Side-chain substitutions in a nanobody against a Bdellovibrionales acyl-CoA thioesterase

Target, an acyl-CoA thioesterase from a Bdellovibrionales bacterium: MAQTYTEPYQVFLDDIDYWGVVSHHKWIAIFERLRTKAFAEPFKELLGAGFGLVVAGLTVSYKKPGIFNQKLTVEITPQSVGRASFEVKQVARDEKGEVLVEANVHLVYVDRAGRPVKVPDDARKRFLE

Starting nanobody (VHH): QVQLQESGGGLVQPGGSLRLSCIASGRISSIYMLGWFRQVPGKERTFVSGIIGVNDSTYYVNSVKGRFTISRDRAKNTVYLQMNSLKPEDTAVYYCAARMRDTDLDYWGQGTQVTVSS

This is the structural model for those sequences.
Amino acid sequence: MAQTYTEPYQVFLDDIDYWGVVSHHKWIAIFERLRTKAFAEPFKELLGAGFGLVVAGLTVSYKKPGIFNQKLTVEITPQSVGRASFEVKQVARDEKGEVLVEANVHLVYVDRAGRPVKVPDDARKRFLE
Amino acid sequence: QVQLQESGGGLVQPGGSLRLSCIASGRISSIYMLGWFRQVPGKERTFVSGIIGVNDSTYYVNSVKGRFTISRDRAKNTVYLQMNSLKPEDTAVYYCAARMRDTDLDYWGQGTQVTVSS
């Protein structure tokens, strides 16, 4: 799937700090929830029996604050697939399409012991389609 | 590293207007957000209005929308709060605040008293 997966997101009271803007760490949680939702069905066979995806690296750029009760679009776009890894880009946008926050996420496919294992060829093809 | 100095407070009748000013000095290029907070004695400081440093977008707490306007003059390194249609519940010490991009720290002015009384 080389296409962007998107969902609406509305900023809630639990997201904001005393300036009335989304806390920096809350963006990480928002993006994690989106990843779980976006990849659960396409990769459910890969994520059973103790196998999983772990975040091995994350970079975040904060361009504009999110404001209480703001309606956003949150996105995840495949970037590349390594031997045991996936790269995705995640973006939060306002209703005008302007970027608030963007992240690059390095995910590693792991076995029960937490060791990196090769991404199966069919999963690789589905991620890139 | 950033210094903030407020002015423009005073005594005003209900329905009146005041304009608060805040002059910023020091490392002003690193300011991510500027804003106004207010505090009533015995209560915690609460948010009033903010302006985002990169694009000057503004936002307000609901109780002041339509009555207060935040703005800035970049040449003078000054943030303003125009307060119209003032009510007794607007009585407070008003603080200018800055949030820095590189440290995620907040800097505060000394405060200026606004009193709305008939």

The site spans the target's Asp17–Ser23 loop, helical His24 and His25, and a strand running through Tyr62 into the Lys63–Pro65 loop. At the start, binder Met33, Phe37, Phe47, Ala97, Arg99 and Asp106 surround target Trp19, while binder Tyr32 and Ile52 rest against target Pro65.

Numbering is sequential along each chain and follows no antibody scheme, and all substitutions are in the binder. Every structure and outcome here is computed, with no experiment behind it.

1. Given R101E+D104E, the model would expect essentially unaltered binding. In CDR3, position 101 has no stable contact as either residue, and position 104 only grazes target His24 before and after, which may be why even a charge reversal matters little. The starting design stays.

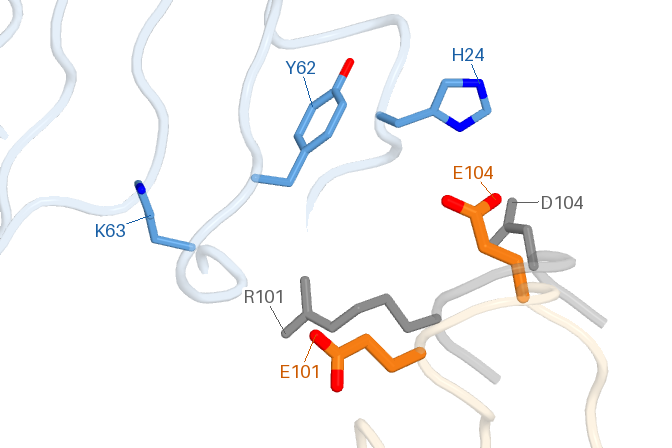
R101E+D104E near target His24, Tyr62 and Lys63, with old side chains gray, new ones orange and target residues blue. Here and below, any dashes link polar atoms that lie close in one sampled model; the description keeps to bonds found in a majority of the models.

2. With M33W+N55Q, the predicted association seems to deteriorate sharply. CDR1 Met33 lies against target Trp19 and Val21, and CDR2 Asn55 brushes target Lys64. The candidate cannot be placed reliably, so crowding by the large indole is only a guess. Both substitutions are dropped.

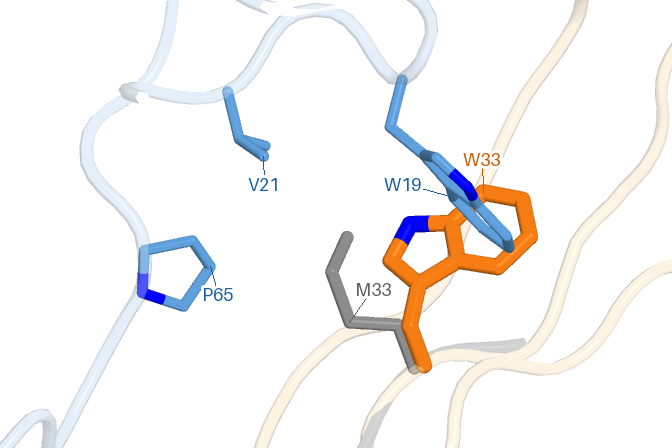
M33W overlaid on the earlier pose, with target Trp19, Val21 and Pro65.

3. In the I52Y+M100D candidate, modelled binding is stronger than at the start. Where CDR2 Ile52 meets only target Pro65, tyrosine reaches target Val21 and Tyr62 through Pro65. The pose shifts, and binder Val54 and Ser57 hydrogen-bond to the backbone of target Tyr62 and Lys63, respectively. Position 100 makes no lasting contact either way, so the broad ring is a plausible cause, though it is not tested alone. Both substitutions carry forward.

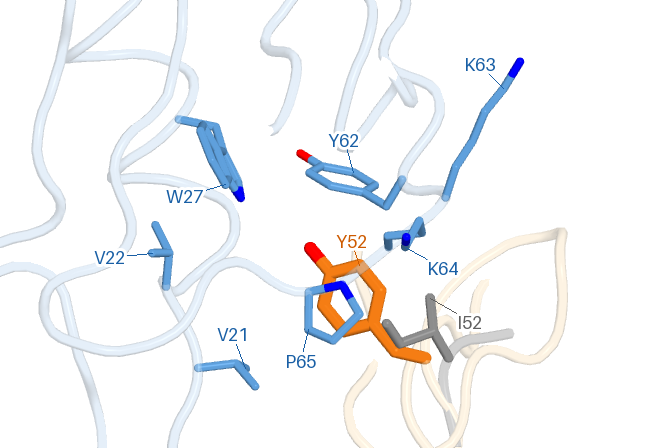
I52Y, with the old binder overlaid on the new pose, among target Val21 and Tyr62 through Pro65.

4. Y32N+V54L+N55F+Y59P probably impairs binding severely, by the model's estimate. Beforehand, binder Tyr32 meets target His24, binder Val54 and Asn55 line target Tyr62 and Lys63, and binder Tyr59 hydrogen-bonds to the backbone of target Trp19. Proline cannot supply that bond and may distort CDR2, but no trustworthy pose emerges and the blame cannot be divided. None is kept.

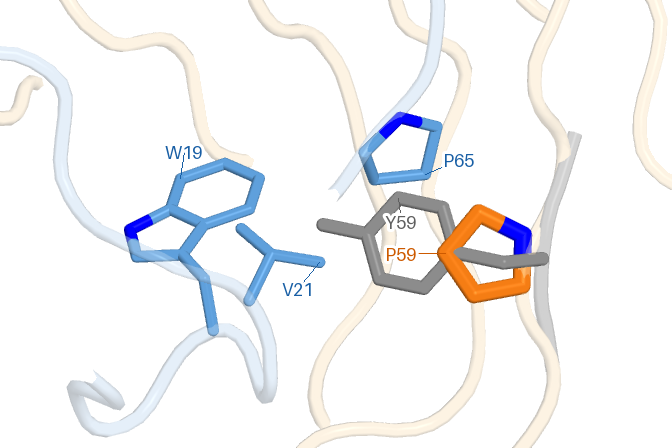
Y59P overlaid on the earlier pose, with target Trp19, Val21 and Pro65.

5. Predicted binding after L34I+Y52F: reduced, tentatively. Binder Leu34 hardly reaches target Trp19, while binder Tyr52 covers target Tyr62 through Pro65. The lost hydroxyl or the branching of isoleucine could matter, but the candidate's placement is too uncertain to tell. The pair is discarded.

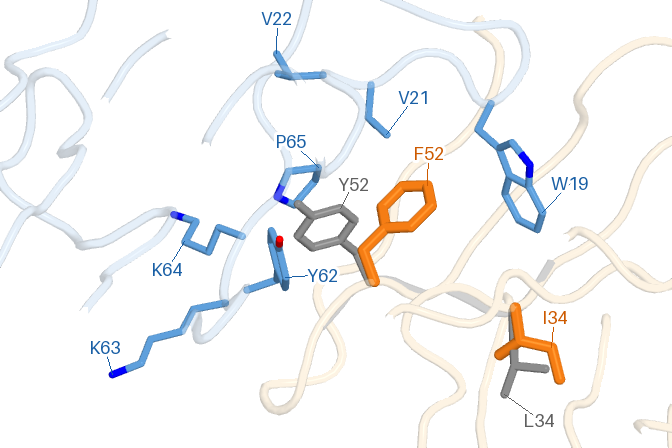
L34I+Y52F overlaid on the earlier pose, with target Trp19, Val21 and Tyr62 through Pro65.

6. Given L34M+Y52W, the model would expect diminished binding. Position 34 stays marginal, while binder Trp52 retains target Tyr62 and Pro65 but loses Val21, Lys63 and Lys64. Hydrogen bonds from binder Val54, Ser57 and Tyr59 to the target backbone also go, suggesting that the larger ring fits poorly. Candidate 3 remains the best design so far.

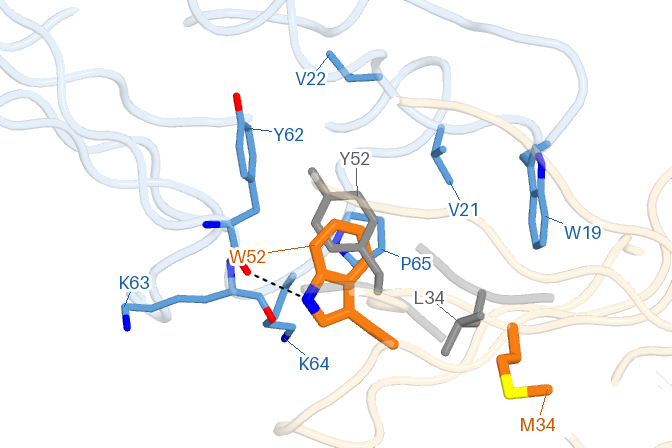
L34M+Y52W with target Trp19, Val21 and Tyr62 through Pro65.

7. With M33L+S57Y+A98G+R101E, the modelled association seems to improve. Binder Tyr57 gives up serine's hydrogen bond to the target Lys63 backbone but covers target Pro65 as well as Lys64, surfaces that suit an aromatic ring. Binder Glu101 now leans on target His24 and bonds to it through its own backbone. Binder Leu33 keeps target Trp19 but loses Val21, and position 98 remains peripheral. All four carry forward, with the credit unresolved.

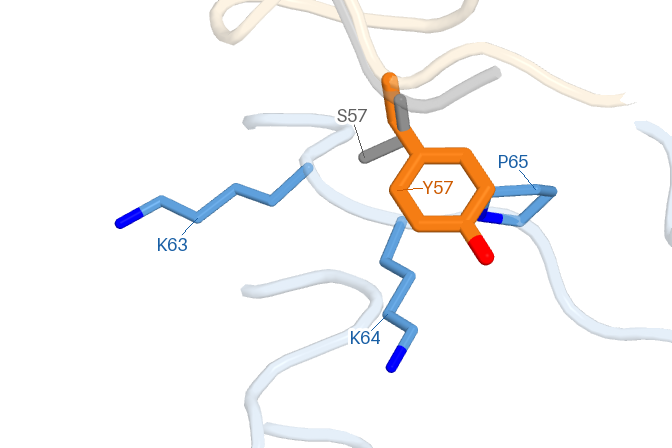
S57Y beside target Lys63, Lys64 and Pro65.

8. In the I28T+L34Y candidate, computed binding is stronger than in the best design so far. In CDR1, position 28 still lacks a stable contact and position 34 still skims target Trp19, so the effect looks indirect. Binder Tyr32 gains a hydrogen bond to target His24, and binder Asn55 to the target Lys63 backbone, although the bond from binder Val54 to target Tyr62 goes. Both substitutions are kept.

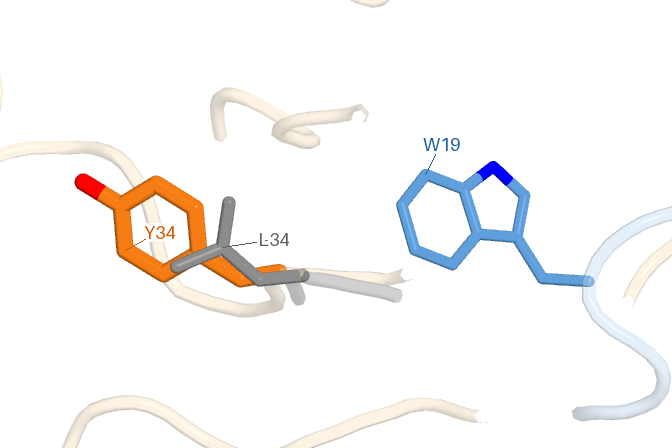
L34Y near target Trp19.

9. I31T+Y34M probably impairs binding, according to the model. Neither CDR1 position changes its own contacts, yet the hydrogen bonds just gained by binder Tyr32 and Asn55 disappear, perhaps because the loops settle differently. Candidate 8 stays.

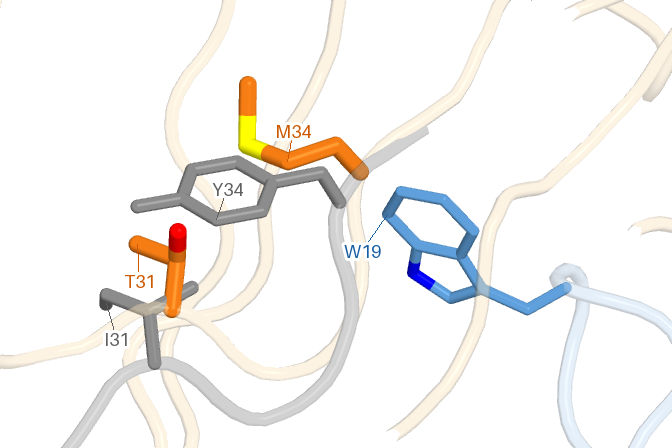
I31T+Y34M with target Trp19.

10. Predicted binding after D106Y: greatly reduced. CDR3 Asp106 hydrogen-bonds to target Tyr18 and Trp19, whereas tyrosine keeps only the packing against that tryptophan. A compact carboxylate seems well suited to accepting bonds from a phenol hydroxyl and an indole NH. A new backbone bond from binder Arg45 to target Tyr18 evidently does not compensate, and aspartate stays.

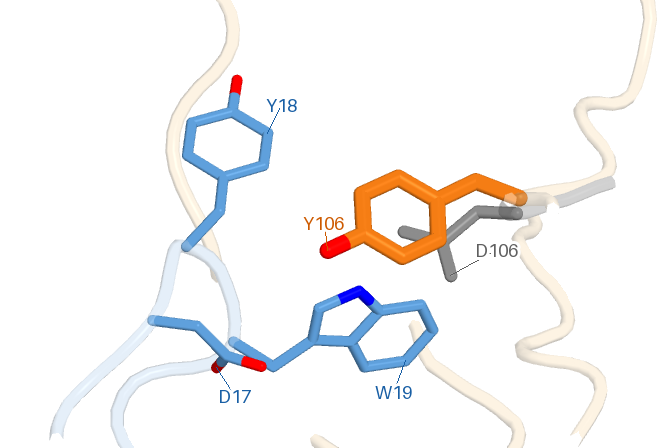
D106Y beside target Asp17, Tyr18 and Trp19.

11. Given I31T alone, the model would expect diminished binding. Neither residue holds a contact with the target, but neighbouring binder Tyr32 loses its hydrogen bonds to target His24, and binder Arg99 stops resting on that histidine. Isoleucine may help position CDR1 in this particular sequence. The substitution is set aside.

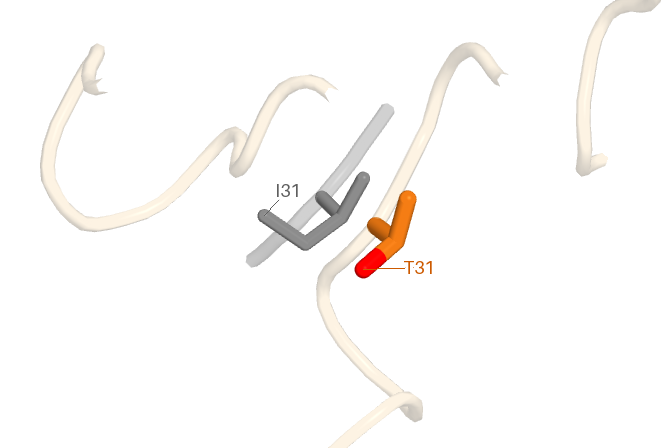
I31T, with no target residue close enough to draw.

12. With L105Q, the predicted association seems to improve. This CDR3 position has no persistent target contact before or after, and nothing changes elsewhere, so the contacts do not explain the gain. Glutamine carries forward.

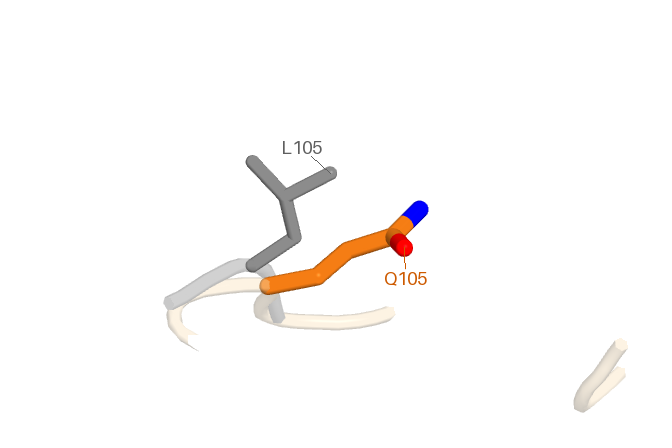
L105Q, with no target residue within drawing range.

13. In the S30G+I31T+Y34M+G53L candidate, modelled binding is stronger than in the best design so far. Binder positions 30, 31 and 53 form no stable contacts, and 34 still only brushes target Trp19. Binder Glu101 regains its packing against target His24. Since I31T+Y34M is unfavorable in candidate 9, its effect appears to depend on the surrounding sequence, perhaps through loop shape as glycine enters CDR1 and leaves CDR2. All four are kept.

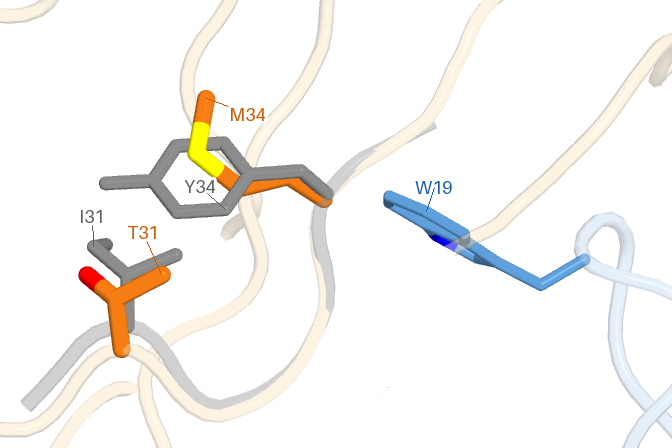
I31T+Y34M near target Trp19.

14. G35A probably impairs binding, as modelled. CDR1 Gly35 scarcely meets target Trp19, while alanine presses against it, and binder Glu101 loses its packing on target His24. The added methyl may crowd an already filled pocket. Glycine stays.

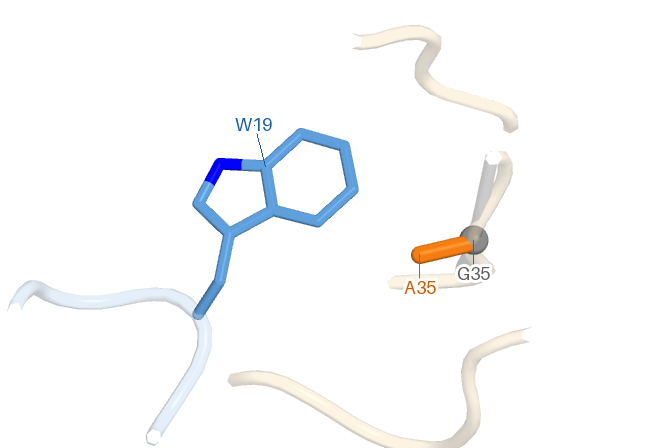
G35A beside target Trp19.

15. Predicted binding after Y52L+D104E: greatly reduced. Binder Leu52 keeps target Lys63 and Lys64 but misses Tyr62 and Pro65. The longer acid at binder position 104 moves its hydrogen bonding from target His25 to His24, whose backbone bond with binder Tyr32 is lost. D104E is part of a neutral pair in candidate 1, so the missing ring is the likelier cause, though the background differs. Neither is kept.

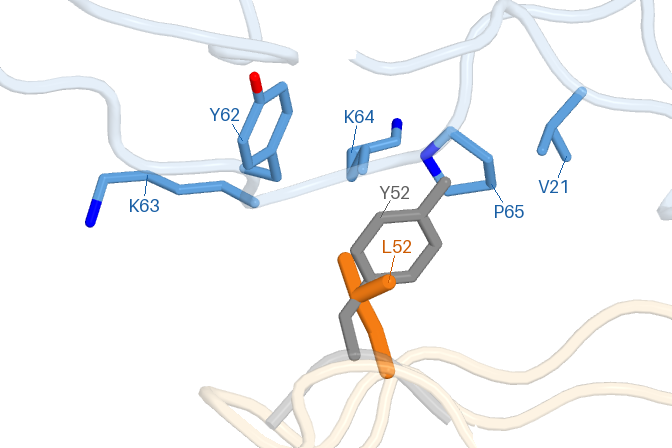
Y52L among target Val21 and Tyr62 through Pro65.

16. Given Y57D, the model would expect much diminished binding. In CDR2, aspartate forms a salt bridge with target Lys64 but abandons tyrosine's packing over that lysine and target Pro65. Binder Tyr52 and Asn55 also lose their packing on target Lys63. Covering this loop seems to matter more than pairing with its charge, and tyrosine stays.

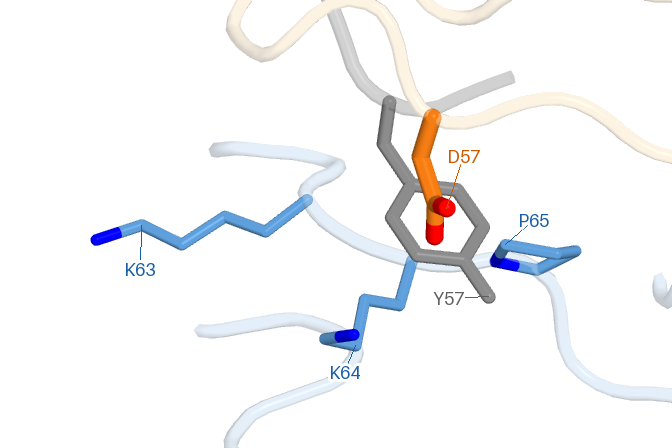
Y57D beside target Lys63, Lys64 and Pro65.

The best design overall is candidate 13, which has a confidently modelled interface and is predicted to bind far better than the start: QVQLQESGGGLVQPGGSLRLSCIASGRTSGTYLMGWFRQVPGKERTFVSGIYLVNDYTYYVNSVKGRFTISRDRAKNTVYLQMNSLKPEDTAVYYCAGRDEDTDQDYWGQGTQVTVSS

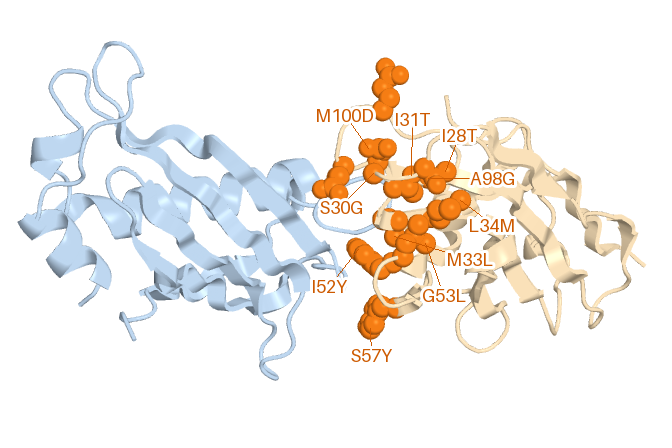
The final complex, with the target pale blue, the binder pale orange and side chains that differ from the start as orange spheres.

For this target, the predictions favor a snug, largely hydrophobic pocket around its Tyr18 and Trp19, built from binder Leu33, Phe37, Phe47, Ala97 and Trp108, with Gly35 leaving room. Binder Asp106 supplies an acceptor for both target rings. Binder Arg99 pairs with target Asp17, and binder Tyr59 bonds to the target Trp19 backbone. Of these positions, only 35 and 106 are tested singly.

Along target Tyr62 through Pro65, they favor tyrosines at binder positions 52 and 57. Target His24 and His25 take hydrogen-bonding partners, including binder Tyr32 and Asp104.

They argue against swapping Asp106 for a ring, adding bulk at 35, or trading the ring at 57 for a charge. Every candidate that replaces binder Tyr52 also fares worse, though always alongside another substitution. Binder positions with little or no contact, such as 31, 34 and 105, are best judged within the sequence around them.